Side-chain changes in an antibody against a putative Se/S carrier protein-like domain

A surface that mixes charges with exposed nonpolar groups poses two chemical problems: the charges need partners to replace their water, and the nonpolar groups need a close-fitting cover. The target, a putative Se/S carrier protein-like domain-containing protein from Eubacteriales, offered such a mostly helical site to an antibody Fv. Every structure and outcome here was computed, and none was measured.

Target sequence: MKQSRMILCRSQSEALLLSRKLSACGIDARLARPPRSPKVRSCSWGLEIETQASDWAADCLADMPPDVWSWEDGG

Starting heavy and light chains: VH: QVQLVQSGAEVKKPGSSVKVSCKASGYTFTNYAIHWVRQAPGQGLEWMGWIDPEDGNTQYNEKFKGRVTITADKSTSTAYMELSSLRSEDTAVYYCARPEGFSFYWGQGTTVTVSS VL: DIQMTQSPSSLSASVGDRVTITCKASQNINNNLAWYQQKPGKAPKSLISSASTLQSGVPSRFSGSGSGTDFTLTISSLQPEDFATYFCQQNKRRPWTFGQGTKVEIK

This is the structural model for those sequences.
Amino acid sequence: MKQSRMILCRSQSEALLLSRKLSACGIDARLARPPRSPKVRSCSWGLEIETQASDWAADCLADMPPDVWSWEDGG
Amino acid sequence: QVQLVQSGAEVKKPGSSVKVSCKASGYTFTNYAIHWVRQAPGQGLEWMGWIDPEDGNTQYNEKFKGRVTITADKSTSTAYMELSSLRSEDTAVYYCARPEGFSFYWGQGTTVTVSS
Amino acid sequence: DIQMTQSPSSLSASVGDRVTITCKASQNINNNLAWYQQKPGKAPKSLISSASTLQSGVPSRFSGSGSGTDFTLTISSLQPEDFATYFCQQNKRRPWTFGQGTKVEIK
Repeated sequence: MKQSRMILCRSQSEALLLSRKLSACGIDARLARPPRSPKVRSCSWGLEIETQASDWAADCLADMPPDVWSWEDGG
Repeated sequence: QVQLVQSGAEVKKPGSSVKVSCKASGYTFTNYAIHWVRQAPGQGLEWMGWIDPEDGNTQYNEKFKGRVTITADKSTSTAYMELSSLRSEDTAVYYCARPEGFSFYWGQGTTVTVSS
Repeated sequence: DIQMTQSPSSLSASVGDRVTITCKASQNINNNLAWYQQKPGKAPKSLISSASTLQSGVPSRFSGSGSGTDFTLTISSLQPEDFATYFCQQNKRRPWTFGQGTKVEIK
């Protein structure tokens, strides 16, 4: 059984950019709408990845500005 | 099928440079990073750095920063690693590698021998 | 940087033996550990990812275990094609680092 985790992005264009960066690192990500919550705006988009890839994904995106993405579950 | 084919063996003198090529086929070149890893005789593997061929962005192991340059040519689907100011300690097999999930496809390796 | 230390550096074994190789990380890497096999003159071949996930096409006699800092590769019944050098690698943080290798030789 594979568990997944979501990266929150503020827009679809940011999500597509990050998806490309993750792909370059060999990490498959699925574009999806995040669950509704107080911190999620209507224009937010998410990227689902395998939970086992969390540390690798964070390293892959380490050079991105700090406000471009966050973990949907708070980290 | 994914293939990474590297340039042939090189014999170099100390103080010179070497540029190793890695031609990719069987996939869209710009979709995946190319890593460079070396292995000195009787030693373990050593990660040198990587390039994202889509935008040319690179990251280098601090050990090699200043002597290594990694580039990519989209039109020929070829990545390059150039190591300058060669020393005898740089004698090694140099590999390029492309990520595949939690693994890699590897090139066949390029032997670089640095001797006077 | 995260240092990876393998034990033993080499071992001699016979076909059919159970072989165990260990790898220790200098700090917690969770399960971000891969094992590779390398034969003379060849590129490394991936065996195990995420500490215990067997790669496609790798025989079931290979298994990996461990988490945190201590990891083990086990070959349950050594075959003639398994005489090679084995490396661990961490991919928790760049620079990615490798163990120095364990050479498995015929007795």

Numbering is sequential along each chain, and antibody residues are marked heavy or light. In the starting model, the heavy loops met the target from Arg20 to Gly26, while the light loops faced target Asp55, Trp56 and Asp59. Each variant was made from, and compared with, the best design so far, called the baseline.

Variant 1. Heavy Tyr32Phe with heavy Phe102Arg had a strongly negative predicted effect. Heavy Tyr32 had only grazed the target, whereas heavy Phe102 had rested against target Gln52, Ala53 and Trp56. No reliable complex emerged. A charge may suit that largely nonpolar patch poorly, though the two changes were not separated.

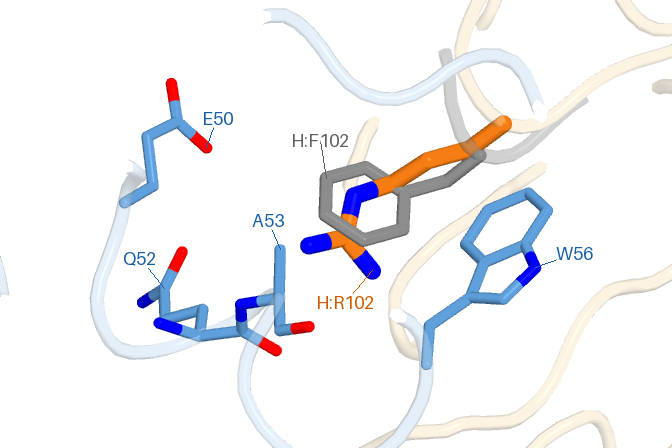
Heavy Phe102Arg near target Gln52, Ala53 and Trp56, with the old side chain gray, the new one orange and target residues blue. Dashes in these pictures mark polar contacts in a single prediction; the description keeps to bonds found in a majority of the models.

Variant 2. With heavy Glu54Leu and light Arg94Tyr, predicted affinity was far lower. Heavy Glu54 had lain against target Arg20, and light Arg94 had held target Asp59 through a salt bridge and hydrogen bonds involving the backbone. Tyrosine cannot supply that charge, a possible reason why the model found no convincing placement.

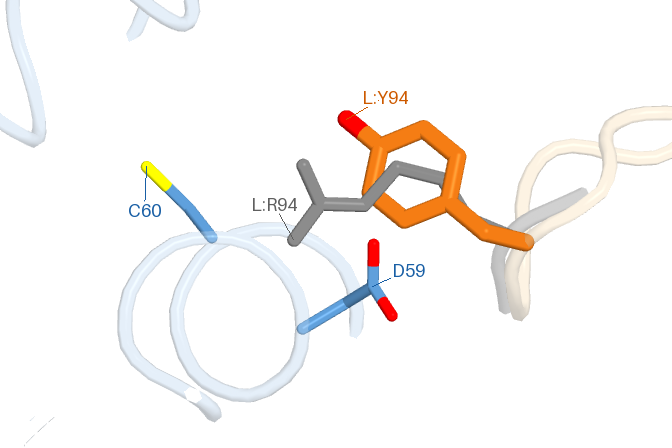
Light Arg94Tyr, overlaid on the earlier pose, beside target Asp59 and Cys60.

Variant 3. Light Asn91Gln plus light Arg93Ser was expected to hurt badly. The original residues had only brushed target Trp56 and Asp59, respectively, yet the binding mode became uncertain. Such faint contacts do not explain the loss.

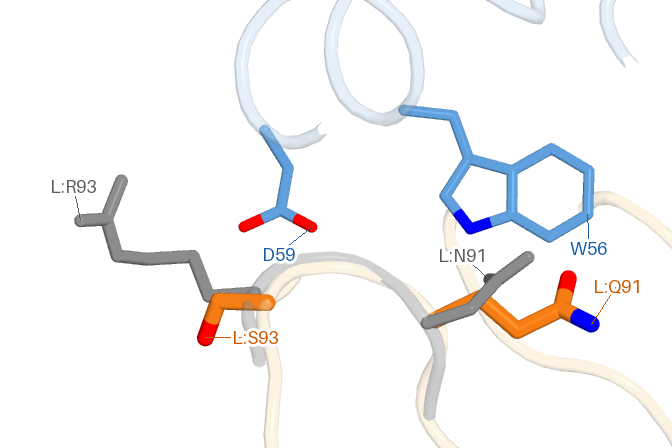
Light Asn91Gln and light Arg93Ser near target Trp56 and Asp59.

Variant 4. Light Lys92Ser made the modelled interaction much weaker. The lysine had formed a salt bridge with target Asp55, and no dependable pose remained. Serine gives up both charge and reach, and either could have mattered.

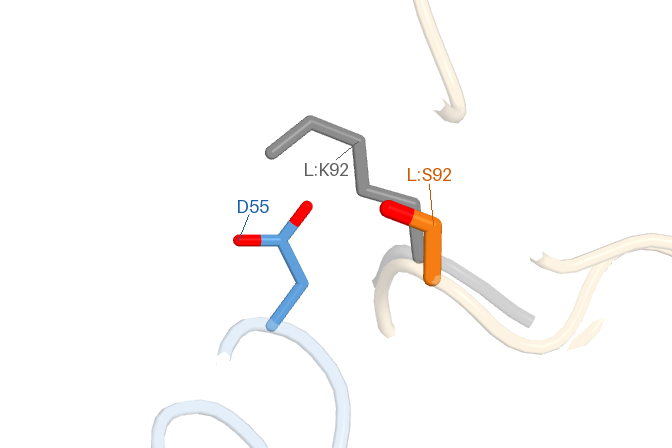
Light Lys92Ser beside target Asp55.

Variant 5. Heavy Asp52Pro was computed to be highly unfavorable. The aspartate had paired with target Lys21. Proline removes the charge and restricts the backbone, so it may also have distorted the loop; the complex could not be modelled with confidence.

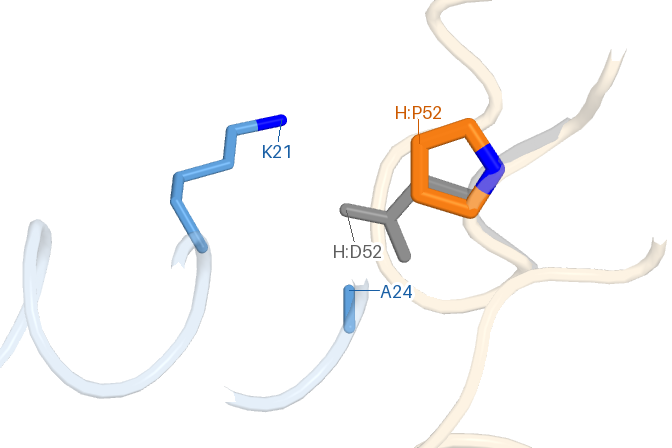
Heavy Asp52Pro, overlaid on the earlier pose, near target Lys21 and Ala24.

Variant 6. For heavy Tyr32Glu, predicted affinity fell sharply. The ring had skimmed target Ser23, Ala24 and Gly26, and its replacement left the pose unresolved. These uncharged residues offer a carboxylate no counter-charge, which may have made it costly to strip of water.

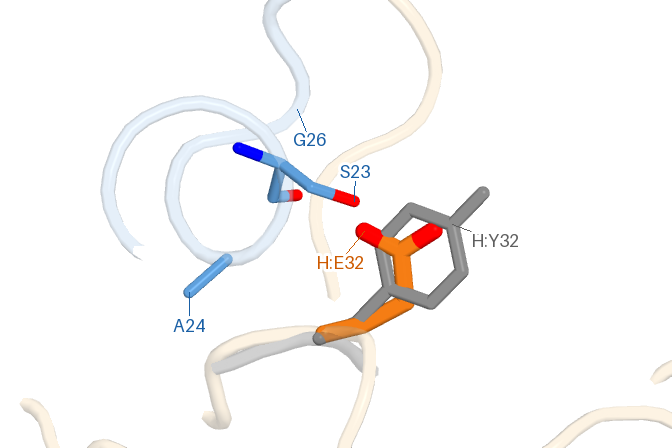
Heavy Tyr32Glu, overlaid on the earlier pose, near target Ser23, Ala24 and Gly26.

Variant 7. The predicted effect of heavy Glu54Ser was strongly negative. Glutamate had leaned on target Arg20, while serine yielded no trustworthy complex. A side chain that is both short and neutral may have had too little to offer the arginine.

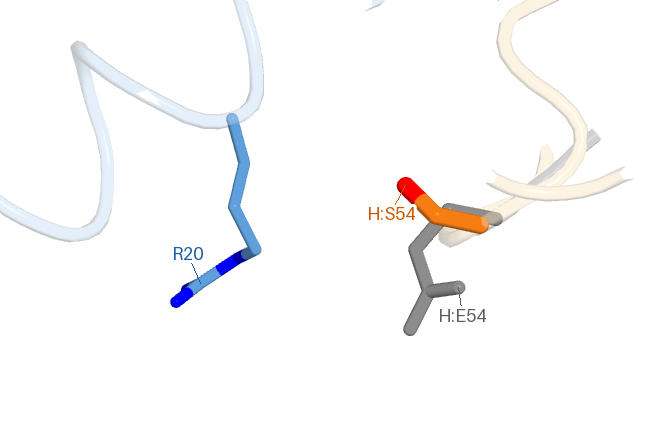
Heavy Glu54Ser beside target Arg20.

Variant 8. Combining heavy Tyr32Glu with light Asn91Met weakened the modelled interaction greatly. Both sites had been marginal contacts, the latter with target Trp56, and no clear pose resulted. Since the glutamate had done comparable harm alone, little could be learned about methionine.

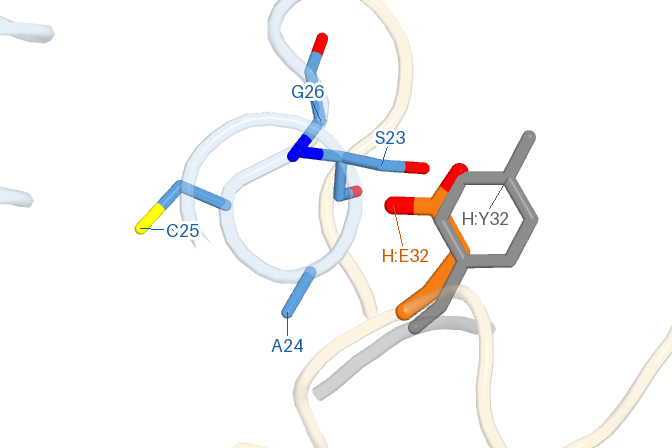
Heavy Tyr32Glu, overlaid on the earlier pose, near target Ser23 through Gly26.

Variant 9. Heavy Glu54Tyr with heavy Phe104Leu raised predicted affinity, and both changes entered the baseline. Tyrosine kept the contact with target Arg20, whose flat, charged end can suit an aromatic ring. Heavy position 104 had no lasting target contact with either residue. Elsewhere, heavy Asn31 gained a backbone hydrogen bond to target Ser23, and heavy Tyr32 and Pro99 settled against target Gly26. This suggested better seating of the heavy loops, attributable only to the pair.

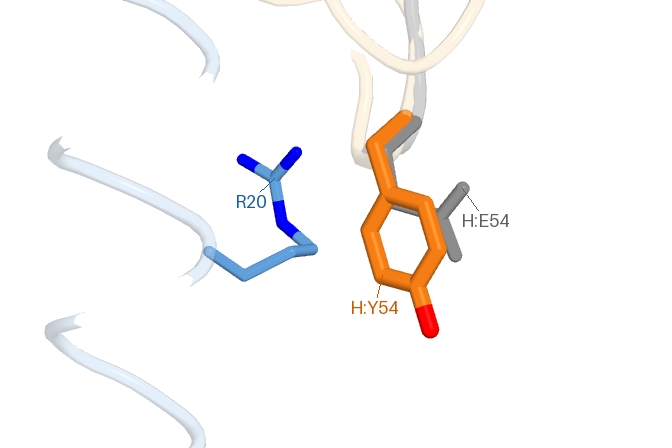
Heavy Glu54Tyr beside target Arg20.

Variant 10. Heavy Tyr54Asn and light Asn32Phe together were expected to hurt severely. The first removed the ring from target Arg20; the second replaced a hydrogen-bond partner of target Asp55 with a nonpolar group. Either could account for the failure to reach a credible pose.

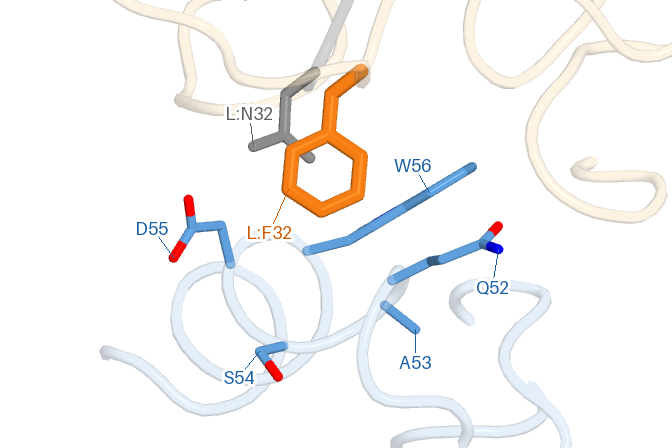
Light Asn32Phe near target Gln52, Asp55 and Trp56.

Variant 11. Predicted affinity was much lower with heavy Tyr54Asp and light Lys92Ala, and the placement became unreliable. Tyrosine had covered target Arg20, while lysine had both lain against target Asp55 and paired with its charge. As in variant 4, a small residue at light position 92 accompanied a large loss.

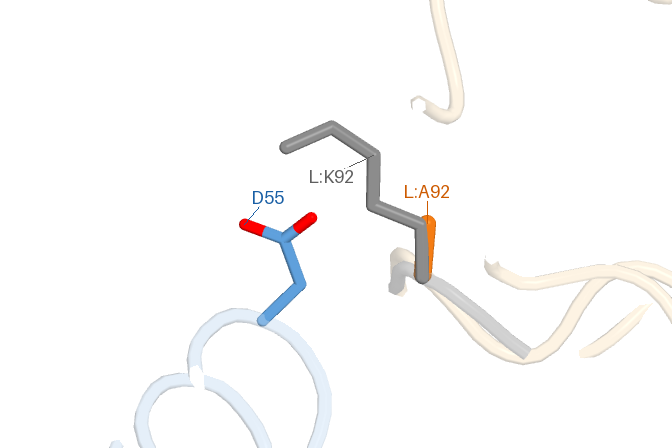
Light Lys92Ala, overlaid on the earlier pose, beside target Asp55.

Variant 12. Heavy Phe102Leu plus light Asn91Ile was computed to be favorable, and the pair was carried forward. Heavy Leu102 kept the ring's contacts with target Ala53 and Trp56 and also reached target Gln52. Light Ile91 touched target Trp56 less than asparagine had. Aliphatic side chains may have fitted well around the tryptophan, but neither change could be credited alone.

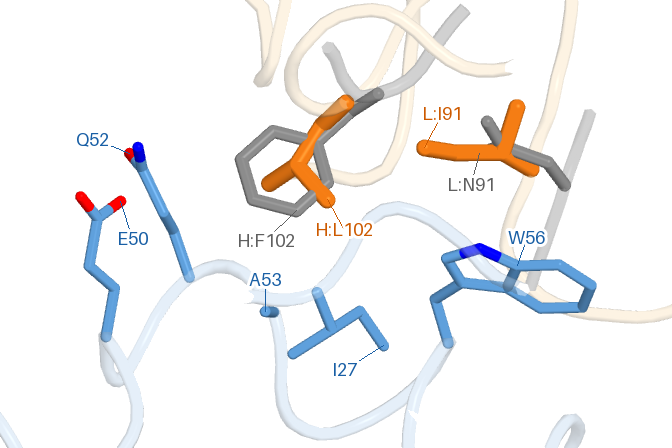
Heavy Phe102Leu and light Asn91Ile near target Gln52, Ala53 and Trp56.

Variant 13. Heavy Tyr54Asp with light Lys92Tyr left predicted affinity about level, so the baseline stayed. The aspartate added a salt bridge to target Arg20, and heavy Asp52 regained one to target Lys21. Light Tyr92 lay against target Asp55, as lysine had. Set beside variant 11, this suggested that bulk at light position 92 mattered more than charge, although the baselines differed.

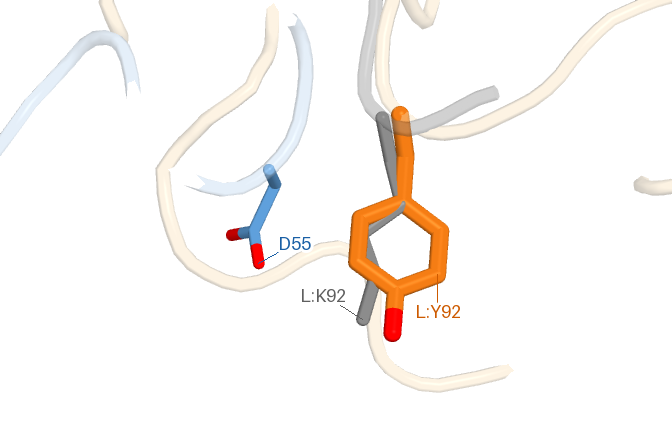
Light Lys92Tyr beside target Asp55.

Variant 14. The modelled interaction became far weaker with heavy Asp55Asn and heavy Leu102Thr. One change removed the charge that had paired with target Lys21; the other put a smaller, more polar residue against target Gln52, Ala53 and Trp56. Either may have cost the complex its well-defined pose.

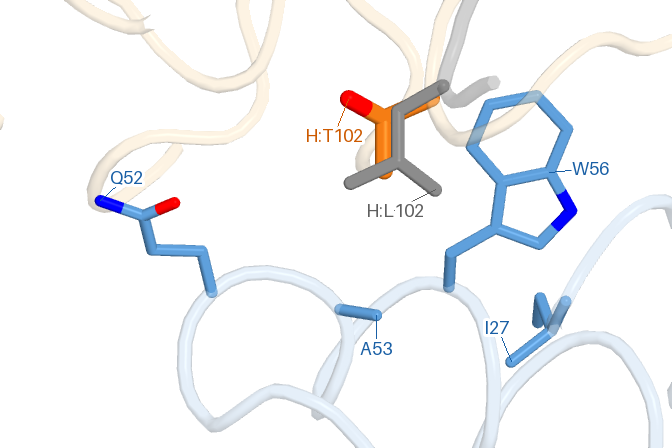
Heavy Leu102Thr near target Ile27, Gln52, Ala53 and Trp56.

Variant 15. Heavy Trp50Ser with light Asn32Lys had a large negative predicted effect. Serine lost the tryptophan's contact with target Cys25, and lysine lay on target Trp56 instead of hydrogen bonding to target Asp55. The antibody shifted: heavy Tyr32 and Ala33 gained contacts, but light Lys92 left target Asp55 and light Arg94 lost its salt bridge and a hydrogen bond to target Asp59. Adding a positive charge near an acid had not produced a salt bridge.

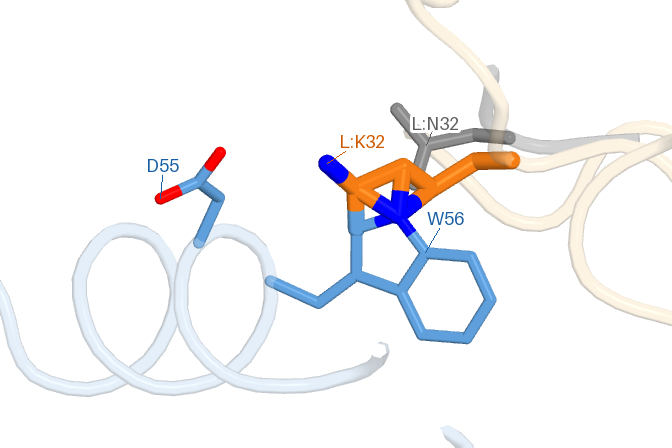
Light Asn32Lys near target Asp55 and Trp56, with the old antibody overlaid on the new pose.

Variant 16. Heavy Ala33Pro was computed to be very unfavorable. Alanine had made a backbone-to-backbone hydrogen bond with target Ala24. Proline has no amide hydrogen to donate, which plausibly explains why the model no longer settled on a pose.

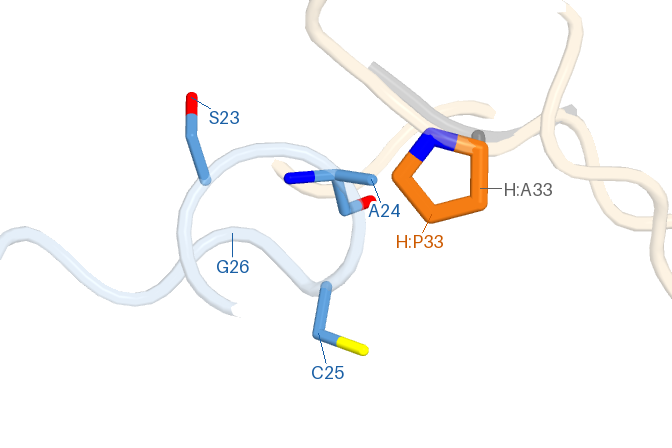
Heavy Ala33Pro, overlaid on the earlier pose, near target Ser23 through Gly26.

Variant 17. Light Trp96Leu was expected to help, and it joined the baseline. Leucine preserved the contact with target Trp56, and light Ser50 gained a hydrogen bond to target Gln52. The smaller side chain may have let the light chain sit more comfortably while still covering the target's ring.

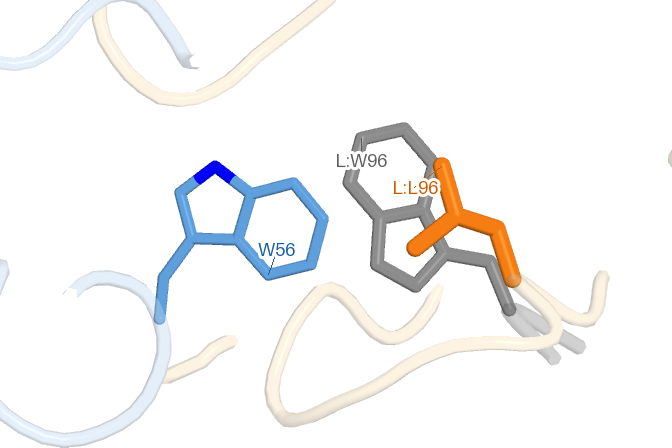
Light Trp96Leu beside target Trp56.

Variant 18. Heavy Asn57Phe had an essentially neutral predicted effect and was not kept. Asparagine had made no persistent contact, whereas phenylalanine reached target Asp63. The bond between light Ser50 and target Gln52 disappeared, perhaps offsetting any gain.

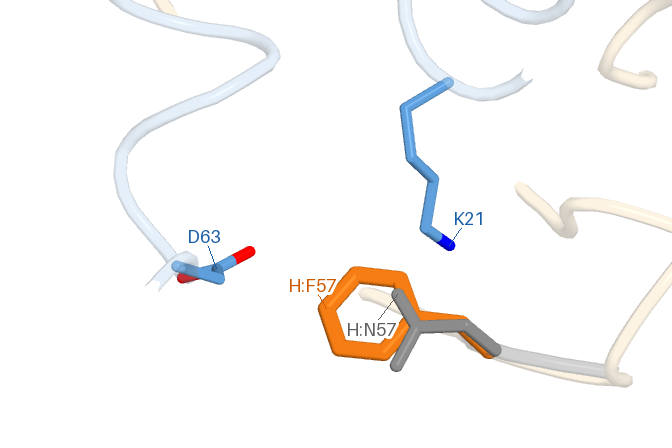
Heavy Asn57Phe near target Lys21 and Asp63.

Variant 17 was the best design overall, with a confidently modelled interface and a predicted affinity far higher than at the start. It carried heavy Glu54Tyr, Phe102Leu and Phe104Leu, and light Asn91Ile and Trp96Leu.

Final heavy and light chains: VH: QVQLVQSGAEVKKPGSSVKVSCKASGYTFTNYAIHWVRQAPGQGLEWMGWIDPYDGNTQYNEKFKGRVTITADKSTSTAYMELSSLRSEDTAVYYCARPEGLSLYWGQGTTVTVSS VL: DIQMTQSPSSLSASVGDRVTITCKASQNINNNLAWYQQKPGKAPKSLISSASTLQSGVPSRFSGSGSGTDFTLTISSLQPEDFATYFCQQIKRRPLTFGQGTKVEIK

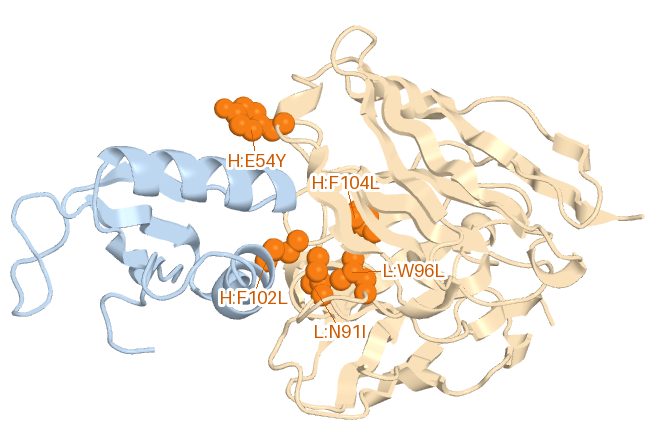
The final complex, with the target pale blue, the antibody pale orange and side chains that differ from the start as orange spheres.

The predictions favored nonpolar cover around target Ala53 and Trp56, supplied by heavy Leu102 and light Ile91 and Leu96. Beside it, they favored polar partners for the acids: light Asn30 and Asn32 for target Asp55, and light Arg94 for target Asp59. Light position 92 appeared to need a large side chain, either lysine or tyrosine.

Along target Ser23 to Gly26, the preferred designs kept backbone hydrogen bonds from heavy Asn31 and Ala33, with close contact from heavy Tyr32, Trp50 and Pro99. Target Arg20 accepted a ring or an acid at heavy position 54, with tyrosine in the best design. Heavy Asp52 and Asp55 were retained, although their salt bridges to target Lys21 were not steady features of the final model.

The clearest changes to avoid, each predicted to hurt alone, were proline at heavy 33 or 52, glutamate at heavy 32, and serine at heavy 54 or light 92. Polar residues at heavy 102 and replacements of heavy Trp50, light Asn32 or light Arg94 also looked unfavorable, but were tested only in pairs.